Researcher: The target is an HMA domain-containing protein from Leisingera sp. ANG-M7: MSIVGWRPGVRTIDLINKVKDLKSCRLGVAKREVDLLLASGDFQIGFEIDADDWEEVVRELNSIGVDVEISEGN

The starting antibody Fv, with its heavy (H:) and light (L:) chains each numbered sequentially, is: VH: EVKLEESGAELVRPGASVTLSCAASGYTFTSSTMHWVKQPPVGGLEWIGTLRPGADETAYNQNFKGRATLTADKSSSTAYMELRSLTSEDSAVYYCTRYAPNPESGSYRRALDYWGQGTSVTVSS VL: DIQMTQSPSSLSASLGGKVTITCQSSQDIHDYLGWYQHKPGKGPRLLIHYAEYLAPDIPSRFSGSGSGRDYSFSISNLEPEDTATYYCLQSILLPWTFGAGTKLELK

Structure prediction before any mutation:
């Protein structure tokens, strides 16, 4: 799964915390990736998720205000 | 003004290859992804694949994997699609199209907002 | 892959009237749906993005609605220039997939 864009009103702090949890990384790493996403038209945040979890993750990320894309082997 | 200018019509023989071009202007080429779409003479639109020029990342529809190659030249802001091993089923109009980038104002969302005029490819049997 | 079932395949309608076109996806696409107009000899034109939002410079007589797996697109106050083929496209799962298209003719 990849976070491929953002919308007006994106909840940045919630996004950083969600990326931290999804990637199991340090908060500073998650913040850097979110900063790149918001600053760049071409940056995407890629991560792997369990097939059973993807619909809930999509709903949560949509509610935070970002766009997602699902691809094989991302 | 955003503009995608596609190369001219192609007439090719079965088994040959063709390379189509899509020259982009009016935006930062590396700020968005480029997509390619097939329109056969009969039937609807089919997504071929995508290229992220800034990262040189591609993804392909399984129906075209191994026969299509998407590339870009960042210095000329031009995207390319090579189609190999052509058959009569590849006779179609081929479009390049831009996926809307993360908007500076946040007004656009995940859509193919600009399209080329199309390149006609005819594979003579 | 996500299948997009678009209905109807063709329509004939009167000037000033209204038409509705539907797309049903094989799974939830979370509003990741666009509507496109295609005329012969031209590239497709974006009309609606994210299921319901008008693209820039598109008249408000075009509208989109729906959620989950069921989406609708409508044109009111039909004009002769609306003669075209219309497509939906899902953009949540690669490969992206179009509906089969709806040919609209005005009388």
């Amino acid at each position: 799964m990849s976070i491929v864009g953002w919308r007006p009103g994106v909840r940045t702090i919630d996004l950083i915390n969600k990326v931290k949890d999804l990637k199991s990384c340090r908060l500073g790493v998650a913040k850097r990736e979110v900063d790149l996403l918001l600053a760049s038209g071409d940056f995407q945040i890629g991560f792997e998720i369990d097939a059973d979890d993807w619909e809930e993750v999509v709903r949560e990320l949509n509610s935070i205000g970002v766009d997602v894309e699902i691809s094989e082997g991302n | 003004e955003v503009k995608l200018e596609e190369s001219g019509a192609e007439l090719v023989r079965p088994g040959a290859s063709v390379t189509l071009s899509c020259a982009a202007s009016g935006y930062t080429f590396t700020s968005s992804t480029m997509h390619w779409v097939k329109q056969p003479p009969v039937g609807g639109l089919e997504w071929i694949g995508t290229l992220r020029p800034g990262a040189d990342e591609t993804a392909y529809n399984q129906n075209f994997k191994g026969r299509a190659t998407l590339t870009a030249d960042k210095s000329s802001s031009t995207a390319y699609m090579e189609l190999r091993s052509l058959t009569s089923e590849d006779s179609a109009v081929y479009y390049c199209t831009r996926y809307a980038p993360n908007p500076e104002s946040g007004s656009y969302r995940r859509a193919l907002d600009y399209w080329g005029q199309g390149t006609s490819v005819t594979v003579s049997s | 892959d996500i299948q997009m079932t678009q209905s109807p395949s063709s329509l004939s309608a009167s000037l000033g009237g209204k038409v509705t076109i539907t797309c049903q996806s094989s799974q939830d696409i979370h509003d990741y749906l666009g509507w496109y107009q295609h005329k012969p000899g031209k590239g497709p034109r974006l009309l609606i993005h994210y299921a319901e939002y008008l693209a820039p410079d598109i008249p408000s007589r075009f509208s989109g609605s729906g959620s989950g797996r069921d989406y609708s697109f409508s044109i009111s106050n039909l004009e002769p220039e609306d003669t075209a083929t219309y497509y939906c496209l899902q953009s949540i799962l690669l490969p992206w997939t179009f509906g089969a298209g709806t040919k609209l003719e005005l009388k």

Modeller: All structures and binding effects here are inferred by computation, not observed.

Researcher: The first mutant is H:N102L + H:P103V + L:Y32H. H:N102 lies against target W6 and hydrogen-bonds to its backbone, and H:P103 grazes W6. L:Y32 rests on target N62, D67 and V68, hydrogen-bonding to N62 and the V68 backbone. Does this help or hurt?

Modeller: It is predicted to hurt, and no reliable pose emerges. Leucine's side chain cannot hydrogen-bond, and histidine has less reach than tyrosine, so the likely cost is anchoring at two places.

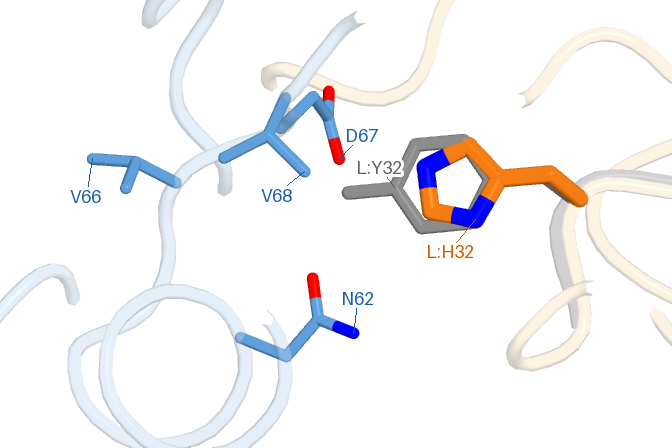
L:Y32H laid onto the earlier pose near target N62, D67 and V68, with the old side chain gray, the new one orange and the target blue. Here and below, any dashes link polar atoms that lie close in one sampled model; only those that persist from model to model count as bonds in the text.

Researcher: In CDR-H3, H:G106 brushes target P8 and H:R109 has no lasting contact. How would you characterise H:G106F + H:R109F?

Modeller: Predicted binding is impaired, and the placement is uncertain. Lost contacts hardly explain it, but two aromatic rings may crowd the loop, which also loses glycine's flexibility.

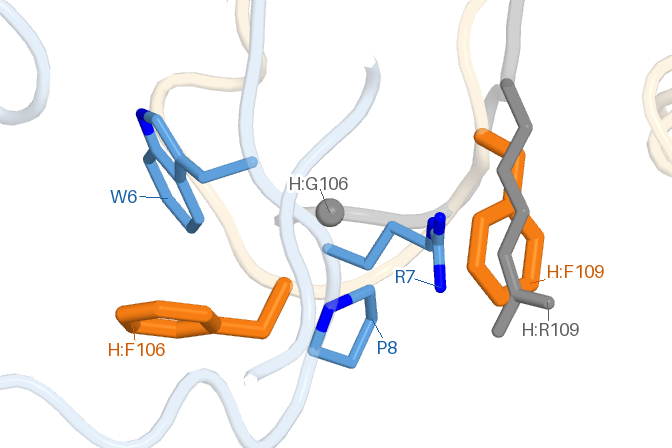
H:G106F and H:R109F beside target W6, R7 and P8.

Researcher: L:D28 skims target W54 and E55, L:Y50 skims R7, and L:S91 skims V68. Does L:D28W + L:Y50W + L:S91W undermine the working design?

Modeller: Yes, according to the prediction, which finds no dependable binding mode. A light touch need not mean spare room, and at least one tryptophan may be too bulky.

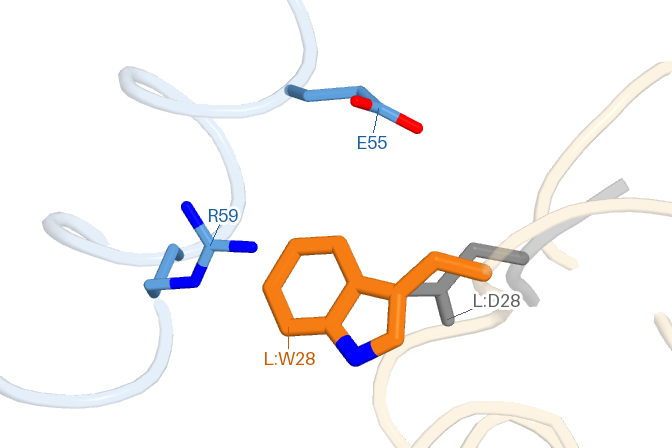
L:D28W with target E55 and R59.

Researcher: H:N102 holds target W6, H:R110 leans on D67, and L:L93 sits against I70. Would H:N102R + H:R110P + L:L93I bind better or worse?

Modeller: Worse in the model, with no settled pose. Proline removes a positive charge beside acidic D67 and constrains the backbone, though either of the other edits could contribute.

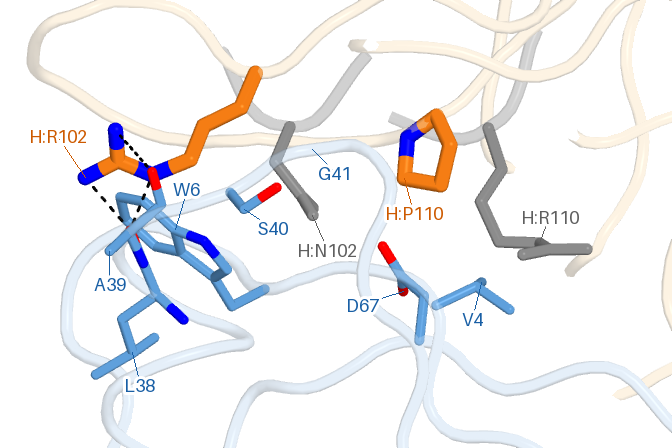
H:N102R and H:R110P near target V4, W6, G41 and D67.

Researcher: H:R52, in CDR-H2, hydrogen-bonds to the backbone of target D42 and lies along Q44, while H:G106 is just in reach of P8. Does H:R52N + H:G106K help or hurt?

Modeller: It is expected to hurt, and the complex is poorly defined. Asparagine may be too short to replace arginine, or the CDR-H3 loop may need its glycine.

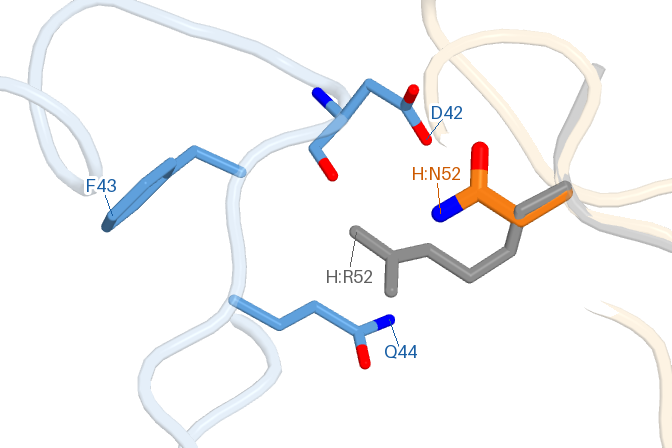
H:R52N laid onto the earlier pose beside target D42, F43 and Q44.

Researcher: What about L:D28S + L:Y50F, where the old residues only graze target W54 and E55, and R7, respectively?

Modeller: Predicted binding is essentially unchanged. Both keep those faint contacts, L:F50 also brushes N62, and L:H30 now meets E55. The carboxylate and hydroxyl seem dispensable in this pose. The working design is still the starting one.

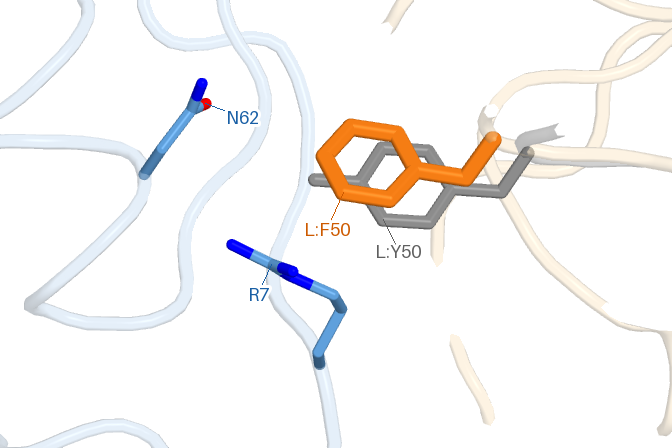
L:Y50F with target R7 and N62.

Researcher: H:T33 makes no regular contact, and L:H30, in CDR-L1, rests on target V58. Does H:T33S + L:H30F undermine what already works?

Modeller: No, it is predicted to build on it, and both edits enter the working design. H:S33 stays clear of the target, while L:F30 spreads across W54, E55 and V58. A less polar ring plausibly suits this partly hydrophobic helix face, although the two edits are not separated.

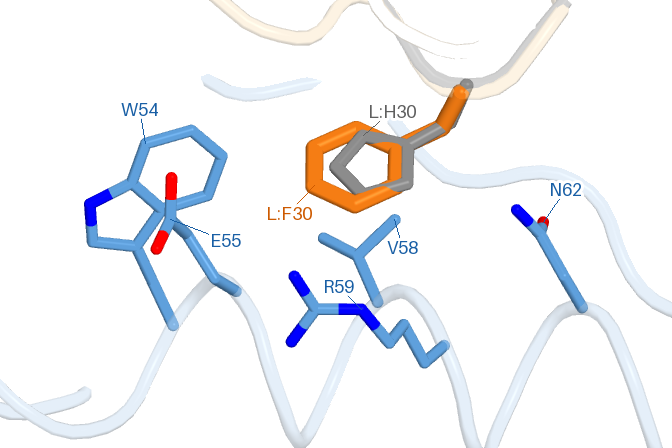
L:H30F against target W54, E55, V58, R59 and N62.

Researcher: L:D28 now has no stable contact. L:L94, in CDR-L3, touches target E69 and S71 and forms a backbone-to-backbone hydrogen bond with I70. Would L:D28E + L:L94I bind better or worse?

Modeller: About the same, by prediction, so neither edit is kept. L:E28 skims W54 and E55, and the H:A55 backbone gains a hydrogen bond to D42. L:I94 reproduces leucine's contacts, as one might expect from a similar side chain and a bond made through the main chain.

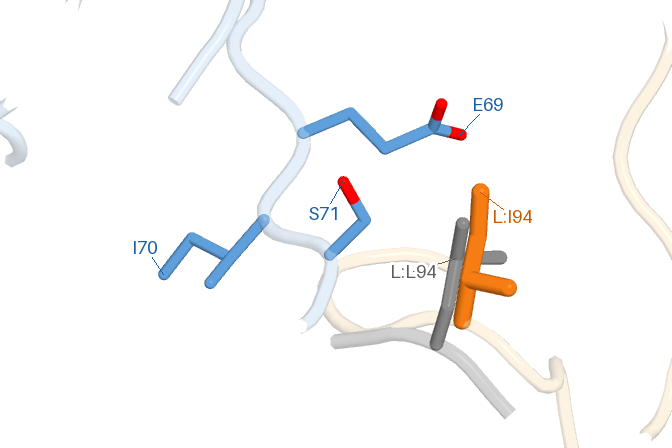
L:L94I beside target E69, I70 and S71.

Researcher: In the working design, H:R52 adds a salt bridge with target D42 to its earlier contacts. H:N102 bonds to the V4 backbone and touches G5, and H:R110 forms a salt bridge with D67. Does H:R52K + H:N102D + H:R110L help or hurt?

Modeller: It hurts badly in the prediction, leaving no trustworthy pose. Leucine cannot pair with D67, and lysine keeps the charge but not arginine's broad hydrogen-bonding group. Those are plausible costs, but no single edit can be blamed.

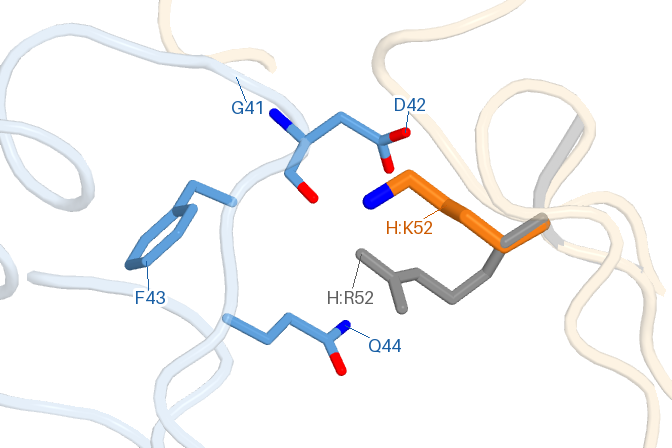
H:R52K laid onto the earlier pose near target G41, D42, F43 and Q44.

Researcher: H:R52 and H:R110 pair with target D42 and D67, and H:Y108 lies against P8. How does H:R52V + H:Y108W + H:R110E come out?

Modeller: Modelled binding is severely impaired, with no clear docking position. Neither salt bridge can form, and glutamate would probably repel D67. The tryptophan's own effect is hidden.

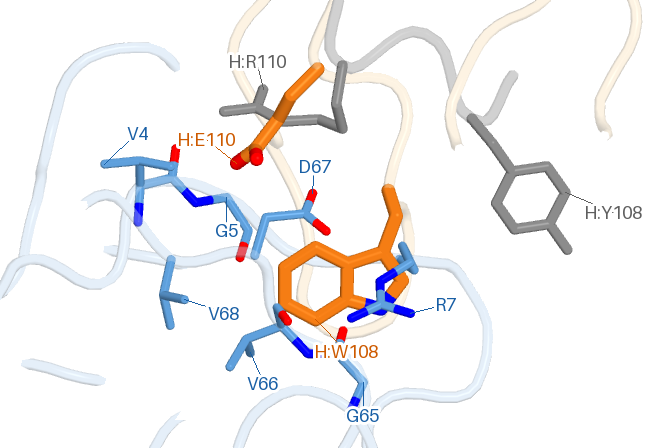
H:R110E and H:Y108W laid onto the earlier pose near target V4, G5, R7 and D67.

Researcher: H:Y99 brushes target V4, while L:Y32 hydrogen-bonds to N62 and the V68 backbone. Does H:Y99F + L:Y32F undermine the working design?

Modeller: Yes, it is predicted to, and the pose becomes unreliable. Each edit removes only a hydroxyl. The one on L:Y32 is the likelier loss, given its hydrogen bonds, though H:Y99 could matter within the antibody.

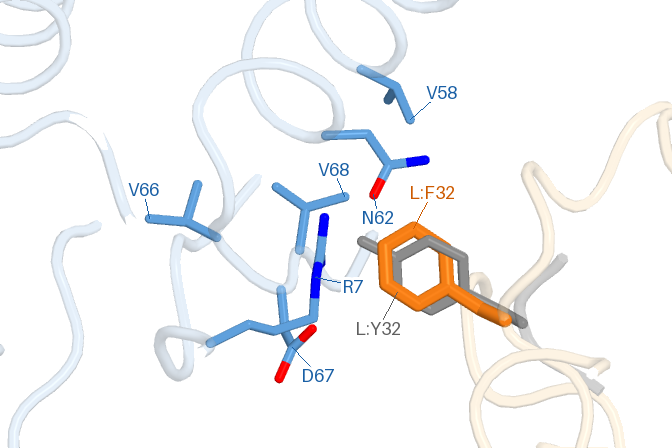
L:Y32F near target N62, V66, D67 and V68.

Researcher: H:G54 just reaches target D42, H:R110 pairs with D67, and L:F30 covers W54, E55 and V58. Would H:G54R + H:R110T + L:F30M bind better or worse?

Modeller: Worse, as computed, and without a convincing pose. Threonine gives up the salt bridge and methionine the flat ring against the helix. An extra arginine near D42 apparently does not compensate.

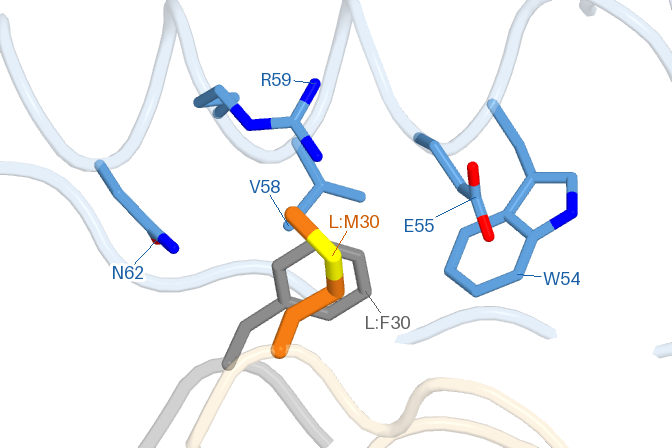
L:F30M beside target W54, E55, V58, R59 and N62.

Researcher: H:R52 engages target D42 and Q44, and L:L93 touches I70. Does H:R52Y + L:L93V help or hurt?

Modeller: Neither, in the prediction, so the working design stays. H:Y52 loses the D42 interactions but lies against Q44 and hydrogen-bonds to Q44 and E69. L:V93 still meets I70, and the H:A55 backbone bonds to D42. A long side chain with a polar tip can apparently replace this arginine by finding other partners.

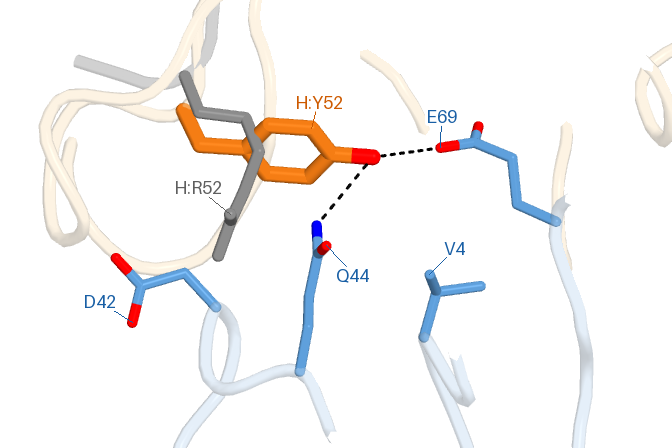
H:R52Y with target V4, D42, Q44 and E69.

Researcher: H:A55 grazes target D42, H:N102 contacts G5 and the V4 backbone, and L:W96 hydrogen-bonds to E69. How would you characterise H:A55T + H:N102D + L:W96Y?

Modeller: Predicted binding is greatly improved, and all three edits join the working design. H:T55 still only grazes D42, while L:Y96 keeps the E69 hydrogen bond and also nestles against that residue.

H:D102 has no lasting contact, and H:P103 leaves W6. Instead, H:S107 meets R7 and P8, and H:Y108 pairs its backbone with that of W6. The gain may come from this resettling of CDR-H3, the closer fit at E69, or both. H:N102D also appeared in a much poorer mutant, so its company matters.

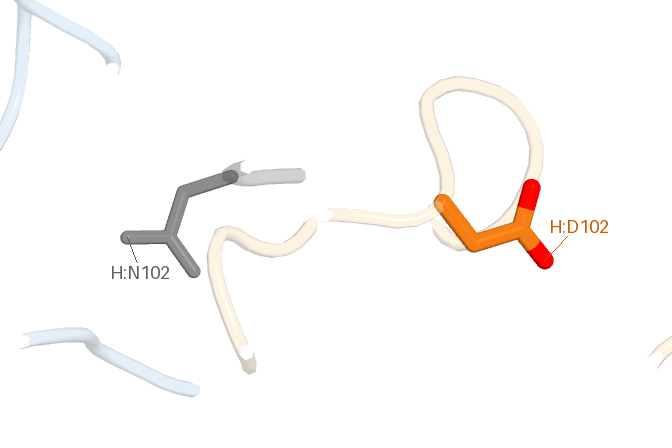
H:N102D, with the old binder laid onto the new pose and no target residue close enough to be drawn.

Researcher: H:P101 has no consistent contact, L:S91 skims target V68 and E69, and L:L93 rests on I70. Does H:P101G + L:S91N + L:L93V undermine that design?

Modeller: No, the model has it improving further, and these edits are carried forward. H:G101 stays off the target, L:N91 brushes V68, and L:V93 touches both W54 and I70. H:R110 gains contact with V4 and L:I92 with V58, while L:Y32 sits less closely against N62. L:L93V was earlier part of a neutral pair, so the gain may reflect a joint adjustment of the loops.

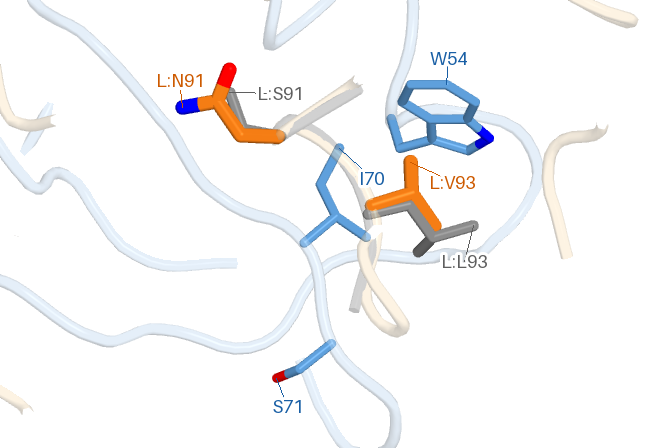
L:L93V and L:S91N near target W54, I70 and S71.

Researcher: H:T30 lightly touches target D42, and H:S31 does so with G41 and D42. H:R110 now lies against V4 and hydrogen-bonds to the backbones of V4 and G41. Would H:T30R + H:S31Y + H:R110L bind better or worse?

Modeller: Far worse by prediction, with no well-defined complex. Leucine cannot supply arginine's hydrogen bonds, and the larger CDR-H1 residues may crowd the G41–D42 loop.

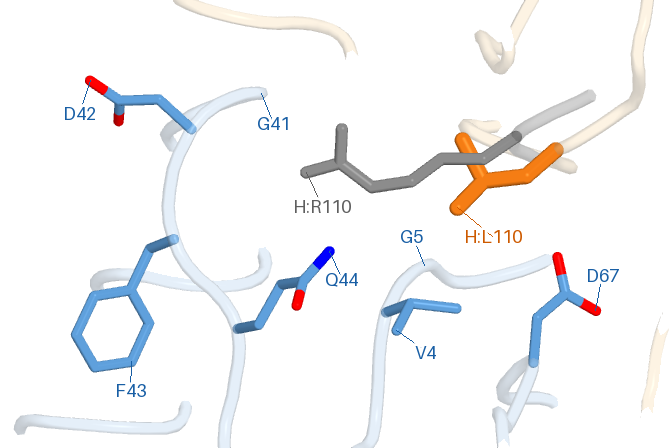
H:R110L near target V4, G41, D42 and D67.

Researcher: Which design is best overall?

Modeller: The one carrying H:T33S + H:A55T + H:P101G + H:N102D + L:H30F + L:S91N + L:L93V + L:W96Y. It is predicted to bind far better than the start, with a confidently modelled interface.

Its sequence is: VH: EVKLEESGAELVRPGASVTLSCAASGYTFTSSSMHWVKQPPVGGLEWIGTLRPGTDETAYNQNFKGRATLTADKSSSTAYMELRSLTSEDSAVYYCTRYAGDPESGSYRRALDYWGQGTSVTVSS VL: DIQMTQSPSSLSASLGGKVTITCQSSQDIFDYLGWYQHKPGKGPRLLIHYAEYLAPDIPSRFSGSGSGRDYSFSISNLEPEDTATYYCLQNIVLPYTFGAGTKLELK

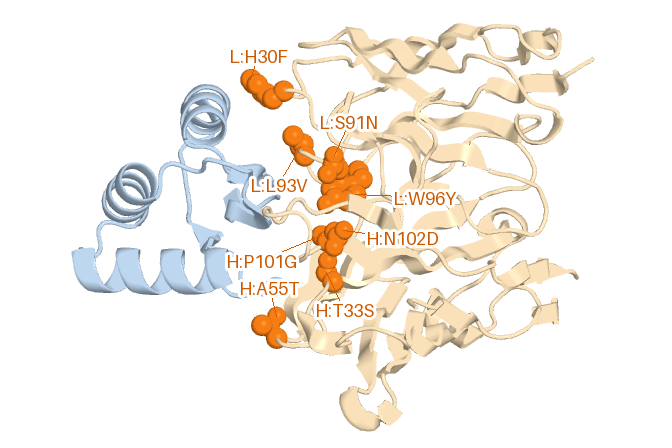
The whole final complex, with the target pale blue, the binder pale orange and side chains that differ from the start as orange spheres.

Researcher: What does this target want from a binder?

Modeller: The predictions favor hydrophobic cover for target W54, V58 and I70, with an aromatic ring at L:F30 and aliphatic side chains at L:I92 and L:V93. The backbones of L:I92 and L:L94 hydrogen-bond to I70, and leucine or isoleucine serves at L:94.

The nearby polar groups suit tyrosines. L:Y32 bonds to target N62 and the V68 backbone, L:Y96 to E69, and L:Y50 to D67, although that last hydroxyl was dispensable in the starting pose.

On the heavy chain, H:S107 and H:Y108 follow target W6 to P8, H:R109 forms a salt bridge with D67 despite lying near R7, and H:R110 grips the V4 and G41 backbones. H:52 seems to need a long hydrogen-bonding side chain beside Q44, either arginine or tyrosine.

The predictions argue against replacing H:R110, L:Y32 or H:G106, shortening H:52, or adding several bulky rings at the rim. Every mutant that did so fares worse, though each carries multiple edits, so no single position is proven responsible.